A binder for this site on RspA, the starvation sensing protein of Enterobacteriaceae, faces a mixed chemical problem. Leucine, methionine and tryptophan side chains lie beside charged groups and loop backbone, so covering the oily surface risks cutting polar atoms off from water.

Target sequence: MRNEDRCAEVFVTCPGRNFVTLKVTTDDGIVGLGDATLNGRELSVASYLRDHLCPQLIGRDAHRIEDIWQFFYKGAYWRRGPVTMSAISAIDMALWDIKAKAAGMPLYQLLGGASRKG

Starting minibinder, 89 residues: HNLADNPDARAILRVARRLGDTEAGMFLRAGILRVLAMAVVAPTPEAARRLLRDARRLVRRYEEEGEDAEVVADELMRLSRRFYRRYLG

Predicted starting complex, target first:
């Protein structure tokens, strides 16, 4: 199966506080969602995803989730902290969501997504 | 595999839905989602059930025994990597 990450989008929404959602779409149209909302650091996580991680995600094989995690984890060696790890975690969440959706279970929706609103 | 009928999957999902937007909460939620995804794609129902049972025991340490979310998240990541190497890698 040739299932590559075609597009990665970061959404910042503010219904009373900032929420950050990562959306990864594969070239065959499967969408995975990841939660990147780190309270008090939301815009930093969004910027790191948009400017540094998402461009490197495009074109990678979506099935190689552990390889992608290790690549980003090792690449953050000098600057690991809440922002970098929250961004990497959001990517991991989105990629596992893609894999589960391909098998018929949309896991991110079961987590409630952005269910905590004002 | 269908998670809706698995009580361990439902239990850890309930915890994941209630976690806050702290660093530790995000990591524990990600660990739970990772285990649930692996159970969905596991090669046998028995492997999925064992994975979910082991994950529920870890999550109960957080929920019922007050262990740090970060510690439980680390344990879930280690569990998930062992499962991946054995069944999915």
């Amino acid at each position: 199966m040739r299932n590559e990450d075609r597009c990665a989008e970061v959404f910042v929404t503010c219904p009373g506080r900032n929420f950050v959602t990562l959306k990864v779409t594969t070239d065959d149209g499967i969408v995975g969602l990841g939660d990147a909302t780190l309270n008090g650091r939301e815009l930093s996580v969004a910027s790191y995803l948009r400017d540094h991680l998402c461009p490197q995600l495009i074109g990678r094989d979506a099935h190689r989730i552990e390889d992608i995690w290790q690549f980003f984890y090792k690449g953050a060696y000098w600057r690991r902290g809440p922002v970098t790890m929250s961004a990497i975690s959001a990517i991991d969440m989105a990629l596992w969501d893609i894999k589960a959706k391909a098998a018929g279970m949309p896991l991110y929706q079961l987590l409630g997504g952005a269910s905590r609103k004002g | 595999h269908n998670l809706a009928d698995n009580p361990d999957a439902r239990a850890i999902l309930r915890v994941a839905r209630r976690l806050g937007d702290t660093e530790a909460g995000m990591f524990l939620r990600a660990g739970i989602l990772r285990v649930l995804a692996m159970a969905v794609v596991a090669p046998t129902p028995e492997a999925a059930r064992r994975l979910l049972r082991d994950a529920r025991r870890l999550v109960r340490r957080y929920e019922e025994e007050g262990e740090d979310a970060e510690v439980v998240a680390d344990e879930l990541m280690r569990l998930s990597r062992r499962f991946y190497r054995r069944y999915l890698g």

Every structure and binding effect described here comes from computation rather than experiment.

At the start, the binder's helix 2 supplies most of the interface, supported by helices 1 and 4 and the loop before helix 2. Each variant is compared with its parent, the best design so far.

Is binding to the target enhanced by T22S?

Result: No, predicted binding is essentially unaltered. Binder loop residue Thr22 only grazes target Leu38, and serine makes no lasting contact. The lost methyl group seems to matter little, and the parent stays.

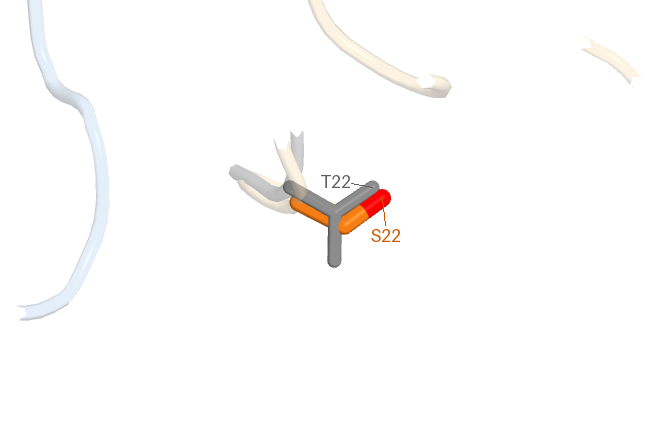
T22S has no target residue near enough to draw; close-ups show old side chains in gray, new ones in orange and target residues in blue. The close-ups each come from a single predicted structure, whose polar contacts are dashed; the text goes by what most predictions agree on, which may be fewer bonds.

Gain, loss or no change from N2D with A16L?

Result: A predicted loss. The binder's loop residue Asn2 and helix 1 residue Ala16 lightly touch target Met105 and Leu111, respectively. The variant cannot be placed reliably, and these faint contacts do not explain why. Neither mutation is kept.

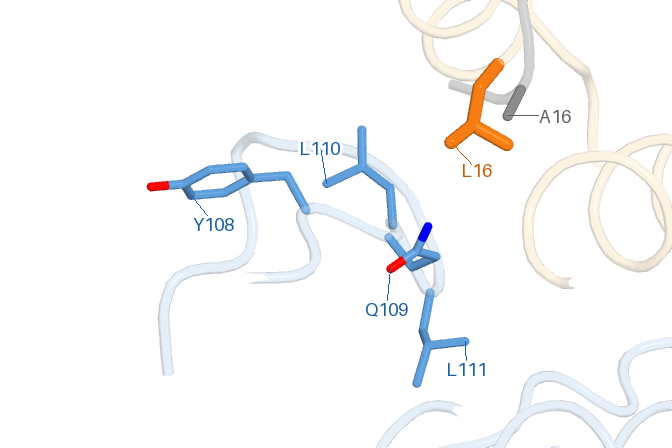
A16L beside target Tyr108, Gln109, Leu110 and Leu111.

Do L3V, A30V and A37R together tend to improve or spoil binding?

Result: They tend to spoil predicted binding and are dropped. Binder Leu3, in a loop, and Ala30, in helix 2, make only glancing contacts, whereas Ala37 rests against target Trp96. A long, charged arginine may fit poorly there, but the variant's placement is uncertain and no mutation is isolated.

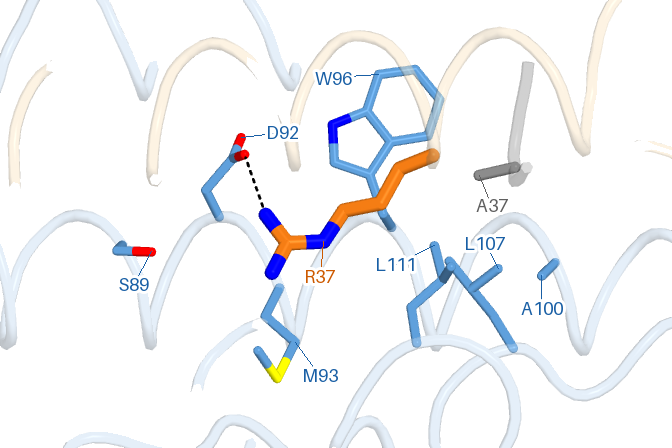
A37R among target Met93, Trp96, Ala100 and Leu107.

Could A37S with M77F give the binder a tighter hold?

Result: No, a looser hold is predicted, so the parent stays. Binder Ala37 meets target Trp96, and Met77 in helix 4 meets target Trp69. A polar hydroxyl or a rigid phenyl ring could upset this packing, though no dependable structure shows which.

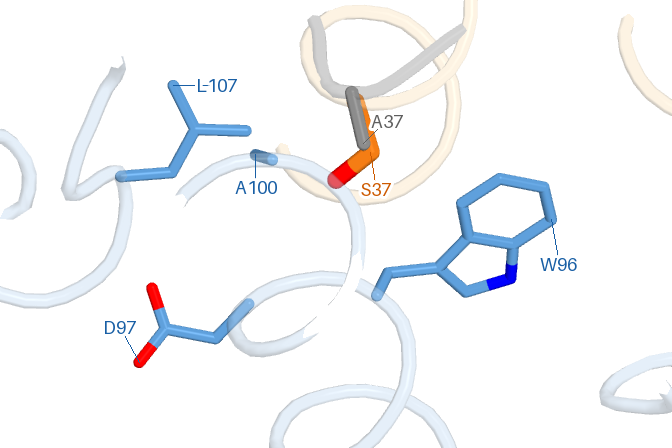
A37S laid onto the parent's pose, near target Trp96, Ala100 and Leu107.

How is the thermodynamic favorability of binding affected by D21S, L36N and Y84A?

Result: It is computed to go down, and the set is discarded. In the parent, loop residue Asp21 forms a salt bridge with target Arg17, Leu36 in helix 2 touches target Leu107, and Tyr84 in helix 4 lies against target Glu66 and Trp96. With all three changed and the binding geometry unresolved, the cause stays open.

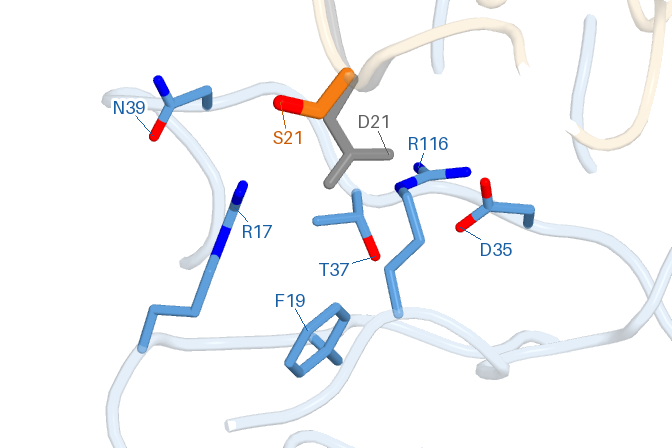
D21S laid onto the parent's pose, near target Arg17, Asp35, Thr37 and Asn39.

Does the variant with D21L and L33K bind less well than the parent?

Result: Yes, less well by prediction, and it is set aside. Binder Leu33, in helix 2, nestles among target Met93, Leu107 and Leu111, where a lysine charge would probably be costly to bury. D21L also removes the loop's salt-bridging group. The variant has no trustworthy model to separate these effects.

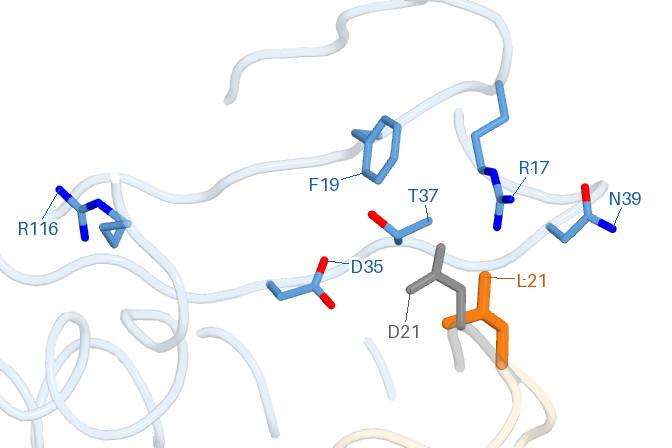
D21L near target Arg17, Asp35, Thr37 and Asn39.

Is binding enhanced by R34I?

Result: No, predicted binding is diminished, and arginine is retained. Binder Arg34, in helix 2, bridges target Glu66 and Asp92 while lying against Trp96. Isoleucine offers neither the reach nor the charge, which plausibly explains why the variant finds no convincing fit.

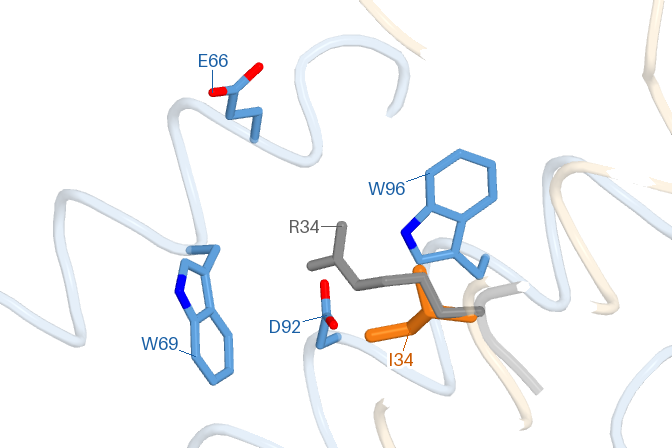
R34I with target Glu66, Trp69, Asp92 and Trp96.

Gain, loss or no change from M26L, V41R and A48S?

Result: A computed loss, leaving the parent in place. In binder helix 2, Met26 contacts target Ala36, Thr37, Leu38 and Ser86, and Val41 contacts target Lys99. Ala48 in helix 3 has no steady partner. Leucine's branching or arginine's charge near Lys99 might be responsible, but the new contacts are uncertain.

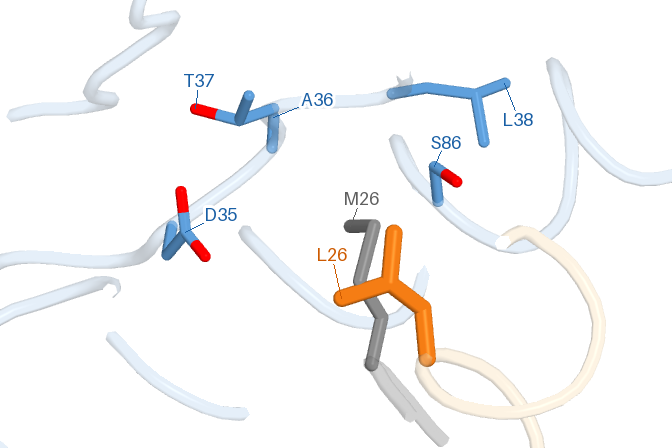
M26L beside target Asp35, Ala36, Thr37, Leu38 and Ser86.

Does Y84S tend to improve or spoil binding?

Result: It seems to do neither in the prediction, and tyrosine stays. Serine gives up the ring's contacts with target Glu66 and Trp96, while binder Ala30 settles against target Ser89. Either the ring contributes little or the new contact compensates.

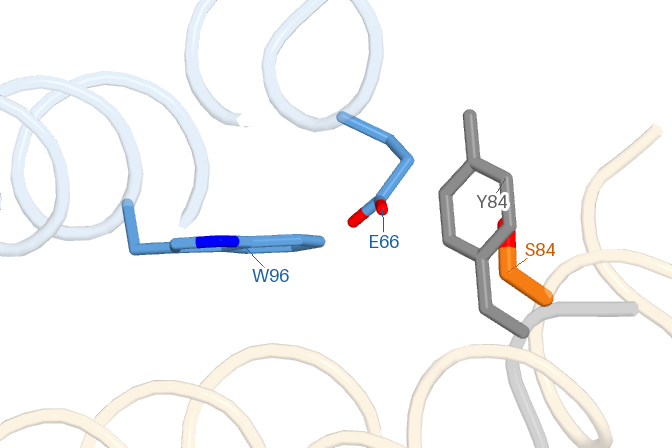
Y84S with target Glu66 and Trp96.

Could D21W, E23F and R34H give a tighter hold?

Result: No, the expected hold is looser, and none is kept. The parent's Asp21 and Arg34 both form salt bridges, and its Glu23, early in helix 2, touches target Pro82. Replacing all three with aromatic rings leaves no reliable bound structure. The loss of Arg34 is a reasonable suspect given R34I, though added bulk may also matter.

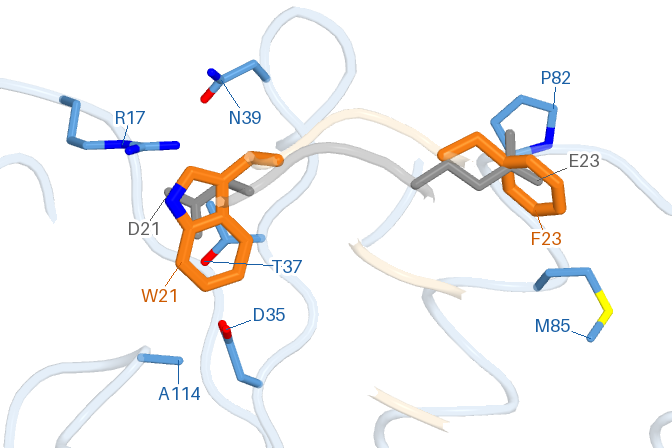
D21W and E23F near target Arg17, Asp35, Asn39, Pro82 and Met85.

How is the favorability of binding affected by M26Q, F27M and T44D?

Result: It goes up greatly in the prediction, and this variant becomes the parent. Where binder Met26 offered only packing, Gln26 hydrogen bonds to target Asp35 and the Thr37 backbone. Next door, Phe27 rested on target Met85, whereas Met27 just brushes Ser89. Binder loop position 44 has no stable contact either way.

Elsewhere, binder Glu23, Arg29 and Ala30 gain contacts with target Met85, Met93 and Ser89, respectively, while Tyr84 leaves target Glu66. An amide satisfying the target's polar groups is an attractive explanation, but the three mutations cannot be credited separately.

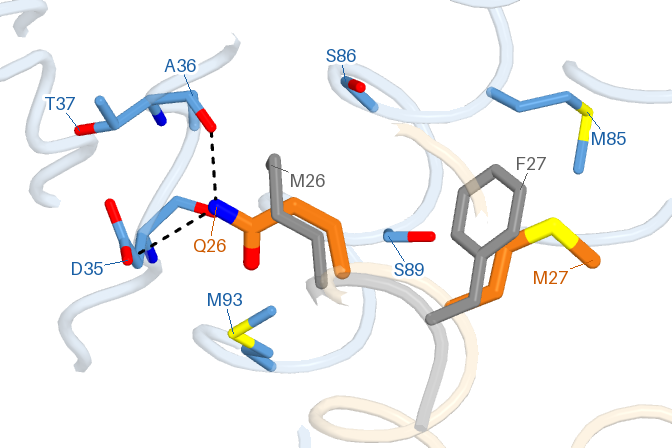
M26Q and F27M with target Asp35, Thr37, Met85, Ser89 and Met93.

Does the N2H variant bind less well than the parent?

Result: No, it is predicted to bind better and is carried forward. Binder Asn2 skimmed target Met105, and His2 has no persistent partner, so the contacts do not explain the improvement.

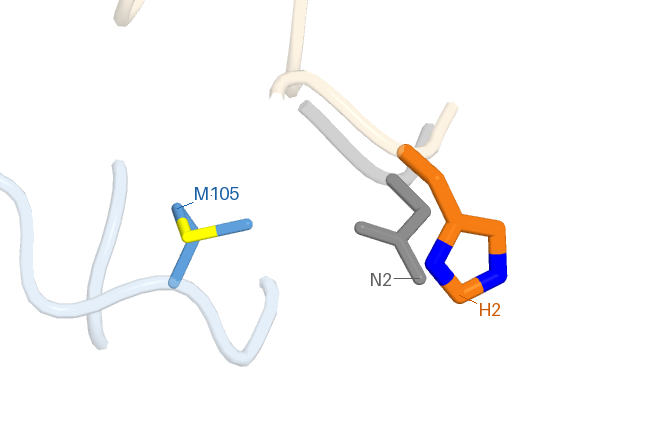
N2H near target Met105.

Is binding enhanced by E75R?

Result: No, predicted binding is greatly diminished, and glutamate stays. Binder Glu75, in helix 4, has no regular target contact, yet reversing its charge leaves the complex poorly defined. An effect on the binder's fold or overall electrostatics is possible, but the contacts offer no answer.

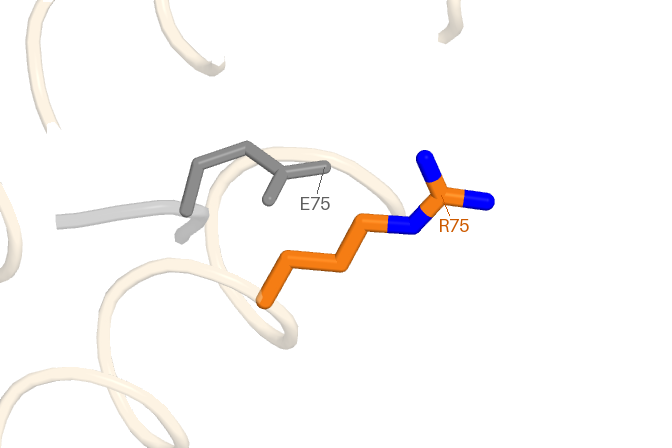
E75R, with no target residue close enough to draw.

Gain, loss or no change from D21S with V41L?

Result: A predicted gain, giving a new parent. Binder Ser21 keeps the contact with target Thr37 and the backbone hydrogen bond to Asn39. It loses the salt bridge to target Arg17, but also removes a negative charge beside target Asp35. Leu41 meets target Lys99 as valine did, and binder Leu36 parts from target Leu107.

Relieved repulsion or leucine's larger surface may account for the gain. D21S also appeared in an earlier losing set, a reminder that a group's outcome does not judge each member.

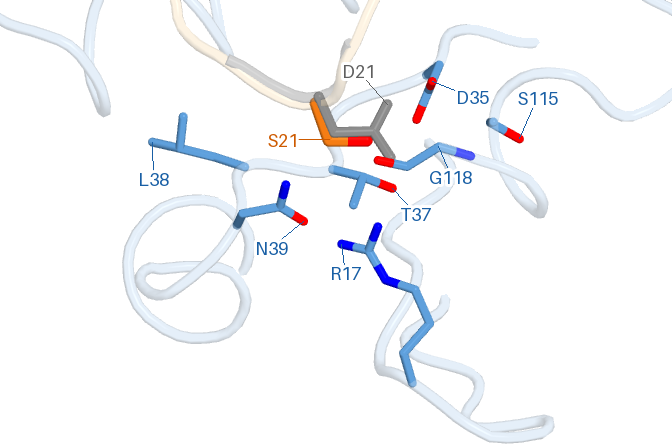
D21S with target Arg17, Asp35, Thr37 and Asn39.

Does V40W tend to improve or spoil binding?

Result: It tends to improve modelled binding and joins the parent. Binder Val40, late in helix 2, touched target Met105. Tryptophan keeps that contact, extends over Gly104 and hydrogen bonds to the Ala103 backbone, so its broad ring and NH group appear to suit this helix end and loop. Binder Glu70 and Asp74 in helix 4 also gain salt bridges to target Arg80, which may contribute.

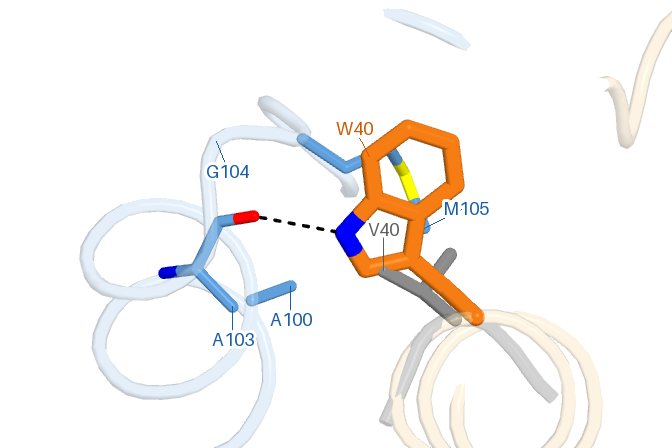
V40W against target Ala100, Ala103, Gly104 and Met105.

Could M38A with L41M give a tighter hold?

Result: No, a far looser hold is predicted, and both are dropped. Shortening binder Met38 in helix 2 removes its contact with target Trp96, and the salt bridges to target Arg80 disappear. Met41 reaches target Trp96 and Ala103 as well as Lys99, and binder Trp40 and Tyr84 add contacts with target Ala103 and Lys99, respectively. These additions apparently fail to offset the losses, though neither mutation is tested alone.

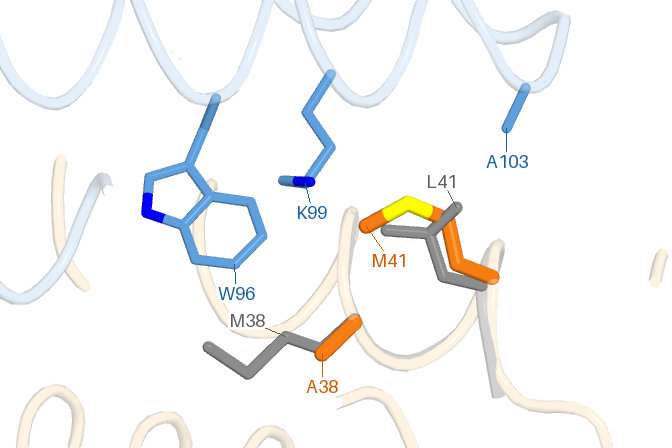
L41M and M38A with target Trp96, Lys99 and Ala103.

How is the favorability of binding affected by R81M?

Result: It is computed to go down sharply, so arginine remains. Binder Arg81, in helix 4, forms a salt bridge with target Glu66; methionine still touches that residue but cannot pair with its charge. The binder also shifts: helix 1 loses contacts with target Leu110, its backbone-directed hydrogen bond moves to Leu111, and binder Glu23 pairs with target Arg80. The original bridge probably helps position the whole binder.

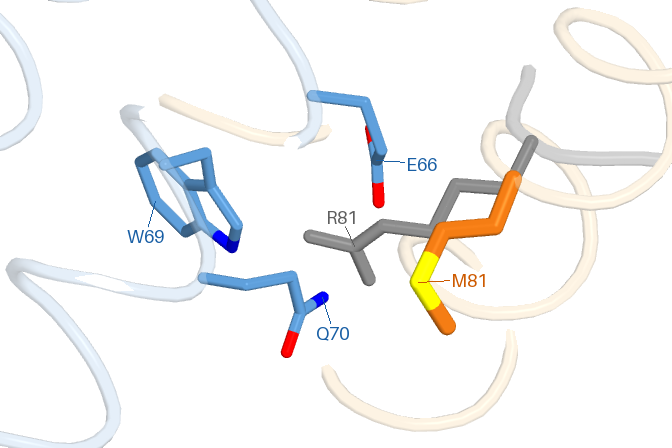
R81M beside target Glu66, Trp69 and Gln70.

The best design overall carries N2H, D21S, M26Q, F27M, V40W, V41L and T44D. It is predicted to bind far better than the start, with a confidently modelled interface.

Final sequence: HHLADNPDARAILRVARRLGSTEAGQMLRAGILRVLAMAWLAPDPEAARRLLRDARRLVRRYEEEGEDAEVVADELMRLSRRFYRRYLG

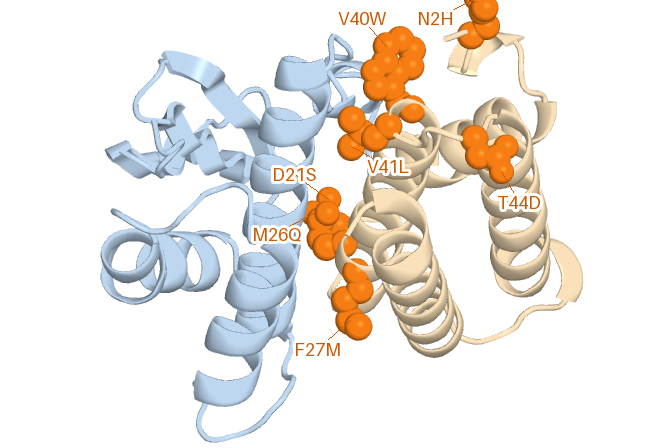
The final complex, with the target pale blue, the binder pale orange and side chains that differ from the start as orange spheres.

For this target, the predictions favor a nonpolar face on binder helix 2: Leu33 among target Met93, Leu107 and Leu111, with small Ala37 and longer Met38 against target Trp96. Evidence for these comes from contacts and combined mutations. Single mutations give firmer support to arginines at binder positions 34 and 81, facing the target's acidic Glu66 and Asp92 patch, and to tryptophan at 40, beside target Ala103 to Met105.

Near target Asp35, the favored designs use neutral polar side chains, Ser21 and Gln26, which arrive alongside Leu41 and Met27, respectively. Binder positions 22 and 84 tolerate serine. The predictions argue against replacing either key arginine with a nonpolar residue, against reversing the charge of binder Glu75 and, more tentatively, against putting polar or charged groups into the nonpolar face or trimming its Met38.